The starting design was an antibody Fv modelled against an aminoglycoside phosphotransferase from Streptosporangiaceae, possibly a single domain of it. All structures and binding outcomes here were computed rather than measured.

Target: MVERDDYAAIRDRIIGLSHTHGLRCDWAETTRRQRFLLLWDAEGRVAARAIVPLYPGETPHLVDSLEQGLAHLFGDHWLEDA

Starting design: VH: EVQLVQSGAEVKKPGESLKISCKGSGYTFTDYSIGWVRQMPGKGLEWMGDIYADGSDPYYSEKFKVQVTISADKSISTAYLQWSSLKASDTAMYYCARENVFLFLALDYWGQGTLVTVSS VL: DIVMTQTPLSLSVTPGQPASISCRSSQSTLPEILFMLLHWYLQKPGQSPQLLIYEASKRAEGVPDRFSGSGSGTDFTLKISRVEAEDVGVYYCMQIGKDDYTFGQGTKVEIK

Here is the predicted structure of the unmutated complex.
Amino acid sequence: MVERDDYAAIRDRIIGLSHTHGLRCDWAETTRRQRFLLLWDAEGRVAARAIVPLYPGETPHLVDSLEQGLAHLFGDHWLEDA
Amino acid sequence: EVQLVQSGAEVKKPGESLKISCKGSGYTFTDYSIGWVRQMPGKGLEWMGDIYADGSDPYYSEKFKVQVTISADKSISTAYLQWSSLKASDTAMYYCARENVFLFLALDYWGQGTLVTVSS
Amino acid sequence: DIVMTQTPLSLSVTPGQPASISCRSSQSTLPEILFMLLHWYLQKPGQSPQLLIYEASKRAEGVPDRFSGSGSGTDFTLKISRVEAEDVGVYYCMQIGKDDYTFGQGTKVEIK
């Protein structure tokens, strides 16, 4: 459902799911290859942290790792269920 | 067991070329980047750059980007660091290390190092 | 460019006593996420560096629980609760940055 080679599509999916789960996204571009993401819960605690590839079509295993790493919050295969 | 095994020590003269290697085993080589780290004699660690292990997207720290070439050959699970013309100031220990995306790019496994000595 | 400042640069410790090493990042633009970009390495004499602590506070596999990391913002600390002979070496912090990964100068720990 989400284009796995499109950063903007992945970003927007994460933002939407975060809102649905009551999480706040805190984004930073800390390398030329990735953005780092911190998800905060309603109590101000860190719920998750992730690396989101800026060029996901060139790094498909990082997209797989991102999907797996946030599965505890968003469910298995959350990139595909939209 | 994850291992990174580097090629042996080198003694070279200024102006000579050199290519040193780092072979990964015990994991899926193409799932991780390989970084290169320099340690000059008696000094600390300096990150030189990295590459996706499929050979794509070599990246260089600004200090090193015209001085070395980073490459990889995924068919033999090997990354390379290469100079076209060595200088005496290139005398150092060179490490390869695996960049682990699950550990926020921590260098979780290191090669044993390759000592490069460049002297007239 | 990020500068990572370690203090002290050298530490001589009686066996069984605690040790504490500080690392400060010059980067101020991303303080809320810096903890996940800060890693610690140990280089024992004659050996390659090894990962000790990742994401400021998480012990790498096989690392004894006498090692702990903490910190927030730009200031980070590695503590050894009881120094043993095998802990001798040079400790480096490293920060993942936008264009470069930067090591601190190193802190040499030795036994008195």

Numbering is sequential along each chain. Binder residues are marked heavy or light, and unmarked residues belong to the target.

CDR-H3 and CDR-L1 covered a largely hydrophobic surface. Heavy Val101, Phe104 and Leu105 lay over Phe36, Ile51 and Leu62, while light Ile33, Phe35 and Met36 gathered around Leu38. In CDR-H2, heavy Asp50 and Asp57 faced the loop bearing Arg32 and Arg33, and in CDR-L2, light Glu55 paired with Arg49.

The first variant was heavy Y52N + G55S. Heavy Tyr52 had rested against Arg33 and Thr59, while heavy Gly55 had no steady contact. Following these substitutions, the complex was predicted to be less stable. The variant could not be placed reliably, but asparagine may have been too small to replace the ring beside Arg33.

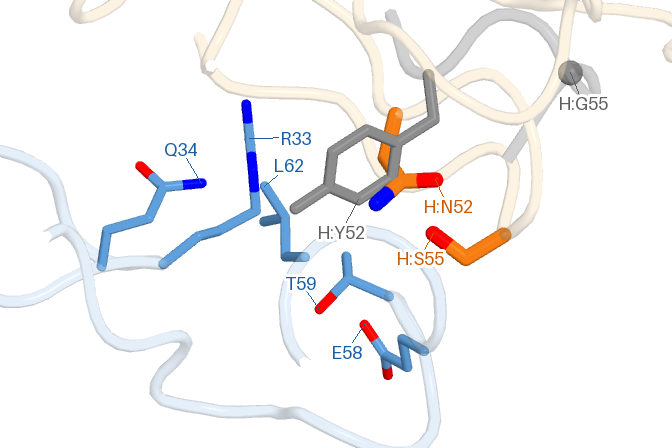
Heavy Y52N + G55S near Arg33 and Thr59, with old side chains gray, new ones orange and target residues blue. Only one of the repeated predictions is pictured each time, with dashes for its possible hydrogen bonds; a bond that most other predictions lack is treated as absent in the text.

Next came heavy F102H + light M36L, where the phenylalanine had touched Ser65 and the methionine Leu38 and Arg49. The change left predicted affinity about the same and was not kept. Histidine only grazed Arg49 and Ser65, and light Phe35 lost contact with Arg49. Leucine retained both of methionine's partners, suggesting that another aliphatic side chain could serve there.

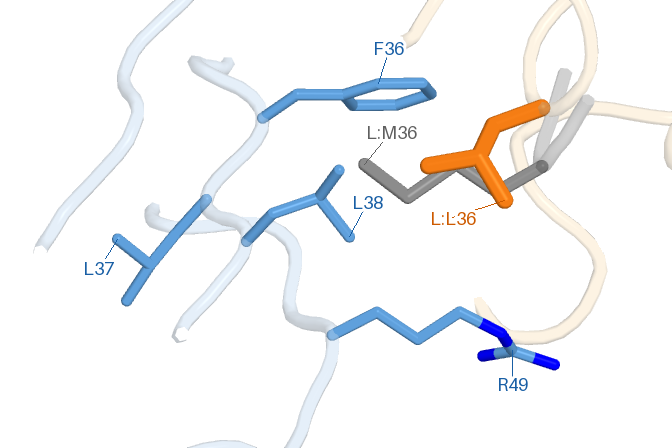
Light M36L near Phe36, Leu38 and Arg49.

Heavy F104R + L105N altered two CDR-H3 residues that shared Phe36, the phenylalanine also reaching Arg49, Ala50 and Ile51. With the pair in place, predicted binding fell. No dependable pose emerged. Polar side chains probably suited this hydrophobic patch poorly, and the new arginine may have repelled Arg49.

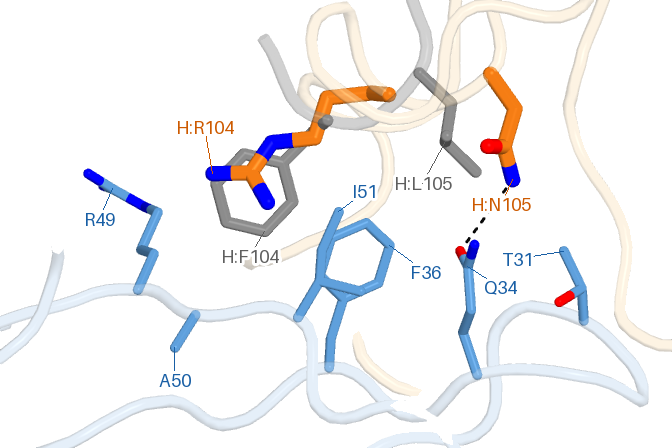
Heavy F104R + L105N near Phe36, Arg49 and Ile51.

In heavy Y59D + light L30Y, the original tyrosine had lain against Arg32 and the leucine against Ala28. Afterwards, the binder was expected to hold the target about as tightly as the starting design, which was retained. Heavy Asp59 formed a salt bridge with Arg32, while light Tyr30 merely brushed Glu29, so a gain at one site may have offset a loss at the other.

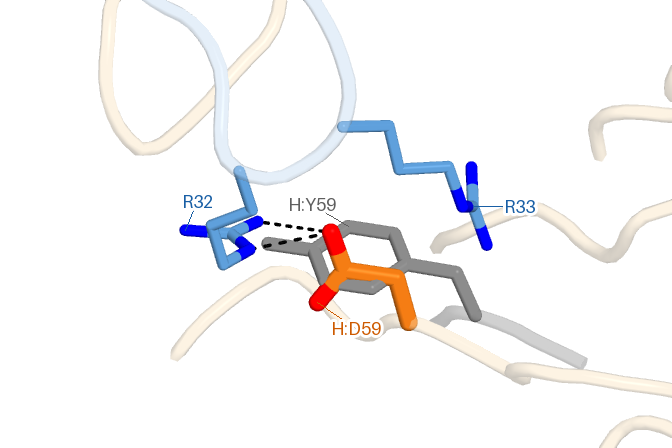
Heavy Y59D beside Arg32 and Arg33.

Heavy L105W + light Y101T replaced a leucine that sat on Phe36 and a tyrosine that skimmed Thr31. Carrying both, the binder formed a weaker predicted interaction than the starting design. Its placement was uncertain, though tryptophan may have been too bulky for the space beside Phe36.

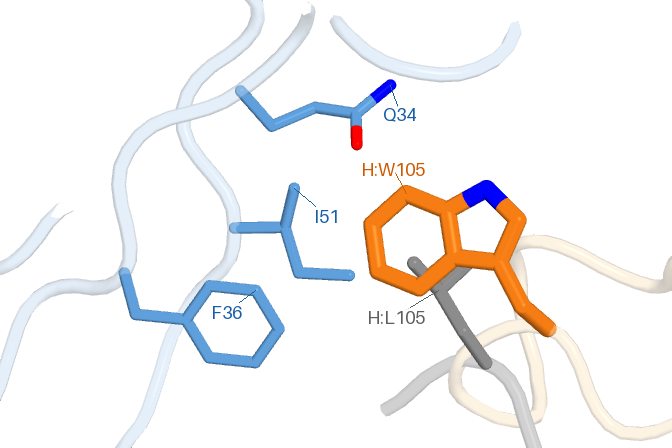
Heavy L105W near Gln34, Phe36 and Ile51.

Heavy D57Y + Y59D exchanged two CDR-H2 side chains. The aspartate had made salt bridges with Arg32 and Arg33 and a backbone hydrogen bond to Arg33, and the tyrosine had touched Arg32. Carrying the exchange, the binder was predicted to bind like the starting design, which remained the best design so far. Heavy Tyr57 kept the hydrogen bond and contacted Arg33, Tyr55 and Glu58. Heavy Asp59 paired with Arg32 and heavy Glu99 with Arg33, so the charge pairing seemed to have been redistributed. Heavy Tyr52 also gained a hydrogen bond to Gln34, while light Phe35 left Leu38.

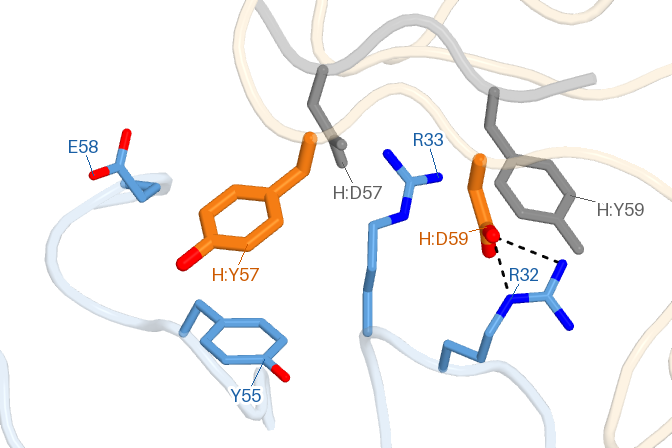
Heavy D57Y + Y59D with Arg32, Arg33, Tyr55 and Glu58.

Heavy D54Y + light A56G changed two residues without steady target contacts. Following these substitutions, the modelled complex was more stable, and both were carried forward. Heavy Tyr54 lay against Glu58, while light Gly56 still had no steady partner. Replacing an acid near Glu58 with a neutral ring plausibly added contact and eased repulsion, although neither substitution was tested alone. Elsewhere, light Leu30 reached Asp26, and light Glu32 no longer sat close to that like charge. Light Phe35 lost Leu38, and heavy Asp50 lost its salt bridge to Arg33.

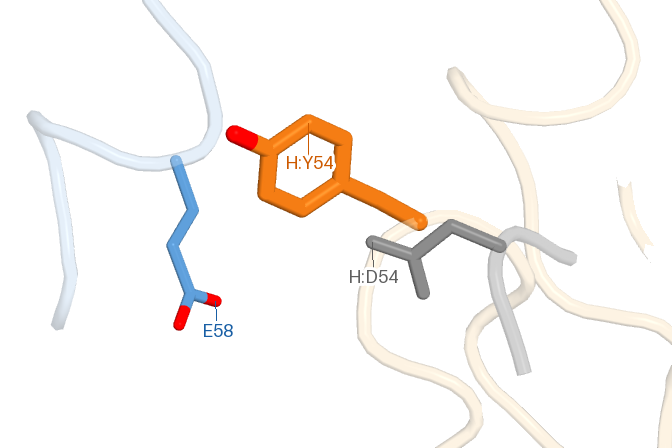
Heavy D54Y beside Glu58, with the old binder laid onto the new pose.

On this background came heavy D50S + L105K. Heavy Asp50 now paired with Arg32, and heavy Leu105 still touched Phe36. Within the binder, the change greatly decreased predicted affinity. No reliable pose was found, but the variant presumably gave up a salt bridge while pushing a charge onto a hydrophobic surface.

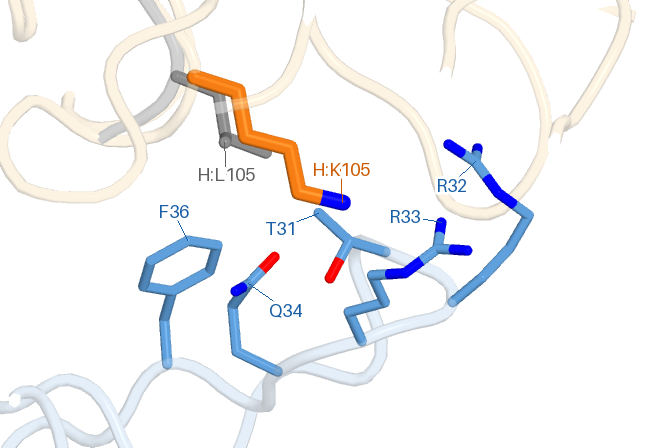
Heavy L105K near Gln34 and Phe36, with the variant laid onto the earlier design's pose.

In light M36E + K98Q, the methionine had contacted Phe36 and Arg49, and the lysine had formed a salt bridge with Glu29. With both substitutions in place, predicted binding fell sharply. The new contacts could not be established. Glutamine lacked the charge to pair with Glu29, and burying glutamate beside Phe36 may have cost more than any attraction to Arg49 repaid.

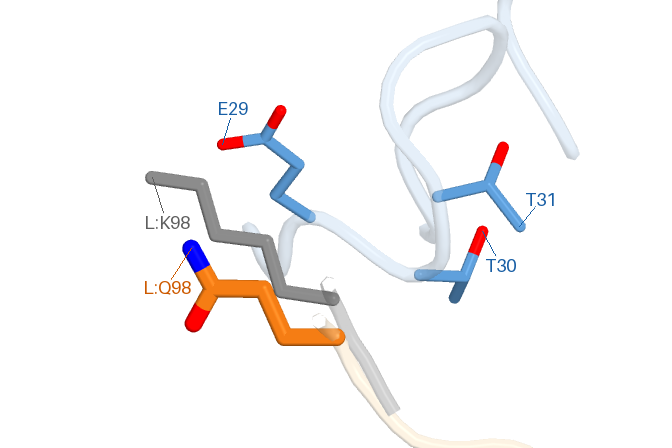
Light K98Q near Glu29, Thr30 and Thr31.

Heavy D50Y + light I33Y put tyrosines in place of the aspartate paired with Arg32 and the isoleucine lying on Ala28 and Leu38. After this change, the binder was expected to hold the target far more loosely than the best design so far. Its position was unresolved, so a lost salt bridge and crowding by the larger rings were only possible explanations.

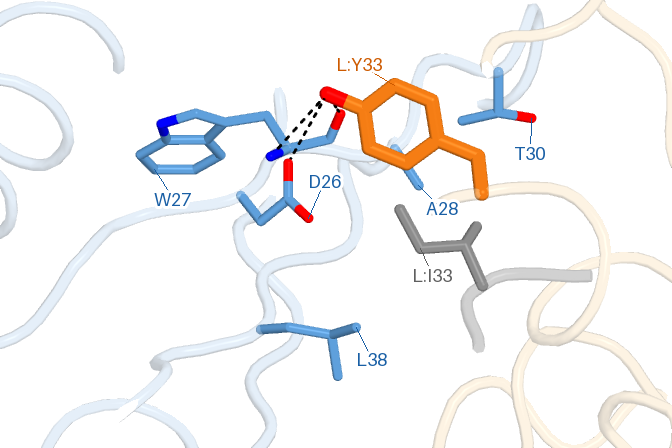
Light I33Y near Ala28 and Leu38.

Light E55W + Y101W involved two residues whose contacts were marginal at this stage, the glutamate with Arg49 and the tyrosine with Thr31 and Arg32. Carrying the tryptophans, the binder formed a weaker computed interaction than the best design so far. Light Trp55 leaned on Arg49, while light Trp101 found no steady partner. The added contact perhaps failed to make up for removing a negative charge near Arg49 and a hydroxyl near Arg32.

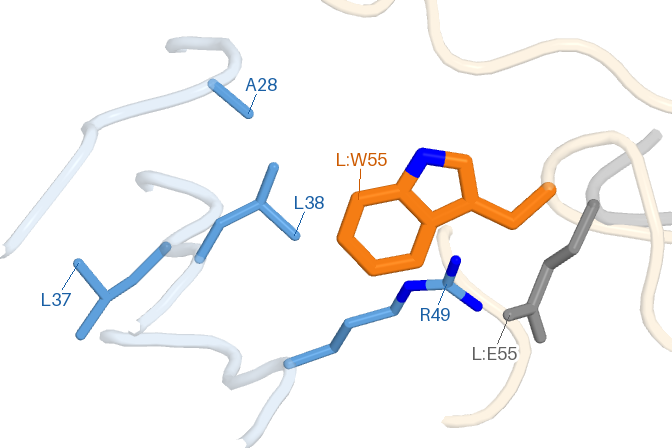
Light E55W near Leu38 and Arg49.

Heavy D31S + light E32M replaced acids that touched His61 and Trp40, respectively. Carrying these substitutions, the binder was predicted to bind like the best design so far, and they were not kept. Serine only brushed His61, and methionine settled against Leu38 instead of Trp40. Neither charge appeared essential in this setting.

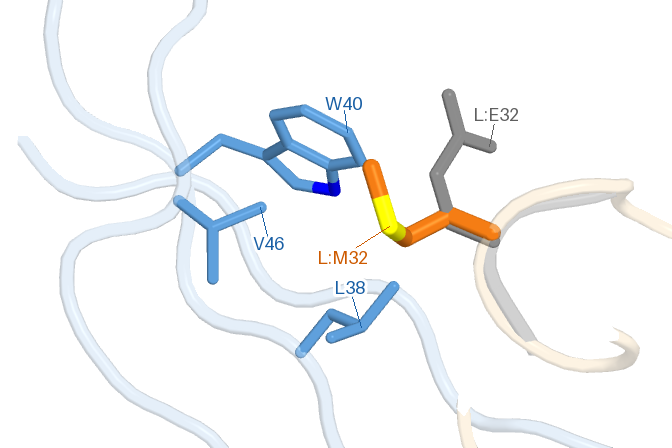
Light E32M near Leu38, Trp40 and Val46.

In light L37F + I96V, the leucine had rested on Phe36 and the isoleucine had grazed Thr30 and Thr31. Following the change, the modelled complex was about equally stable, so the earlier design stayed. Light Phe37 reached Thr30 and Ile51 as well as Phe36, while light Val96 just skimmed Thr30. There seemed to be room for a ring, but the wider contact brought no evident benefit.

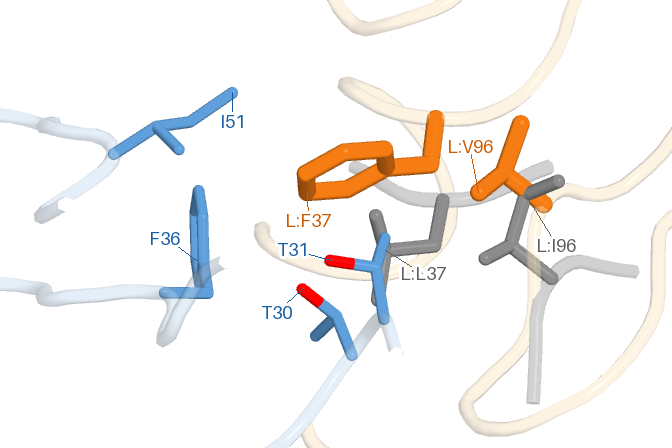
Light L37F + I96V with Thr30, Thr31, Phe36 and Ile51.

Heavy Y59R + light L37M replaced the tyrosine against Arg32 and the same leucine on Phe36. Within the binder, the change decreased predicted affinity. No trustworthy pose was obtained. Repulsion between heavy Arg59 and Arg32 would fit the earlier tolerance of aspartate at that position, though the methionine could also have contributed.

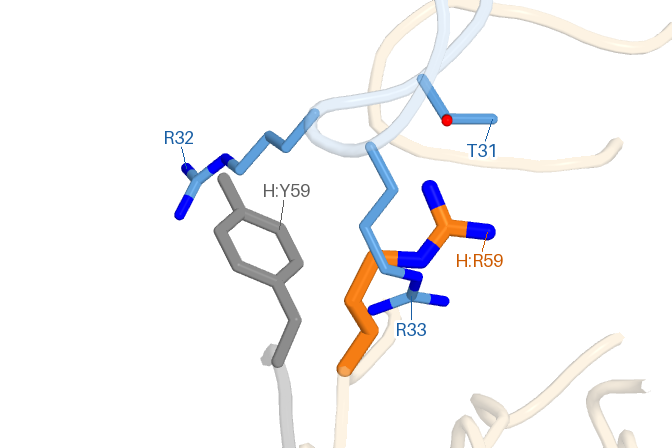
Heavy Y59R near Thr31, Arg32 and Arg33.

In heavy F102L + light L30N, the phenylalanine had lain along the helix at His61, Leu62 and Ser65, and the leucine against Asp26. With these substitutions in place, predicted binding rose greatly, and both were kept. Heavy Leu102 contacted just Leu62, and light Asn30 formed a hydrogen bond to Asp26. Light Met36 regained Leu38 and light Tyr101 gained a hydrogen bond to Arg32, while heavy Tyr52 lost one to the Glu58 backbone. An amide probably suited Asp26 better than a hydrocarbon did, and the smaller leucine may have fitted the helix more easily, but their contributions could not be separated.

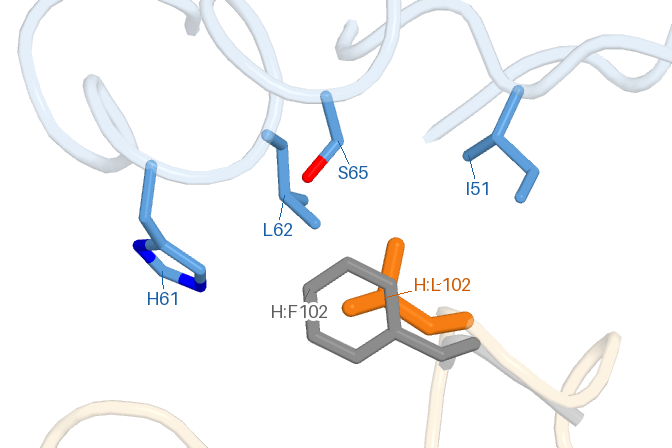
Heavy F102L near His61, Leu62 and Ser65.

The best design overall carried heavy D54Y + F102L and light L30N + A56G, and was predicted to bind far better than the start, with a confidently modelled interface.

Final design: VH: EVQLVQSGAEVKKPGESLKISCKGSGYTFTDYSIGWVRQMPGKGLEWMGDIYAYGSDPYYSEKFKVQVTISADKSISTAYLQWSSLKASDTAMYYCARENVLLFLALDYWGQGTLVTVSS VL: DIVMTQTPLSLSVTPGQPASISCRSSQSTNPEILFMLLHWYLQKPGQSPQLLIYEGSKRAEGVPDRFSGSGSGTDFTLKISRVEAEDVGVYYCMQIGKDDYTFGQGTKVEIK

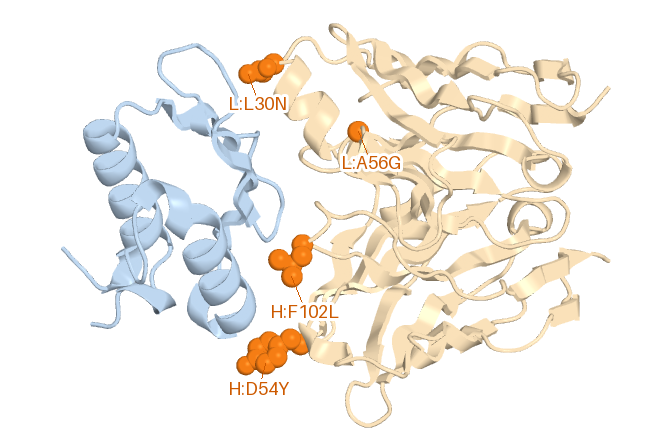
The final complex, with the target pale blue, the binder pale orange and side chains that differ from the start as orange spheres.

Taken together, the predictions favored a hydrophobic center over Phe36, Leu38, Ile51 and Leu62, supplied by heavy Val101, Leu102, Phe104 and Leu105 and light Ile33, Met36 and Leu37. Around it, they favored acids facing the target's arginines: heavy Asp50 and Asp57 at Arg32 and Arg33, and light Glu55 at Arg49. The preferred rim also had aromatic rings at heavy 52 and 54, against Arg33 and Glu58, and hydrogen-bonding side chains at light 30 and 101, toward Asp26 and Arg32, with light Lys98 beside Glu29.

Because every substitution came in a pair, the lessons for single positions remained inferences. The predictions argued against charged or polar residues at heavy 104 and 105 or light 36, large rings at heavy 105 or light 33, a positive charge at heavy 59, and removal of the acid at heavy 50.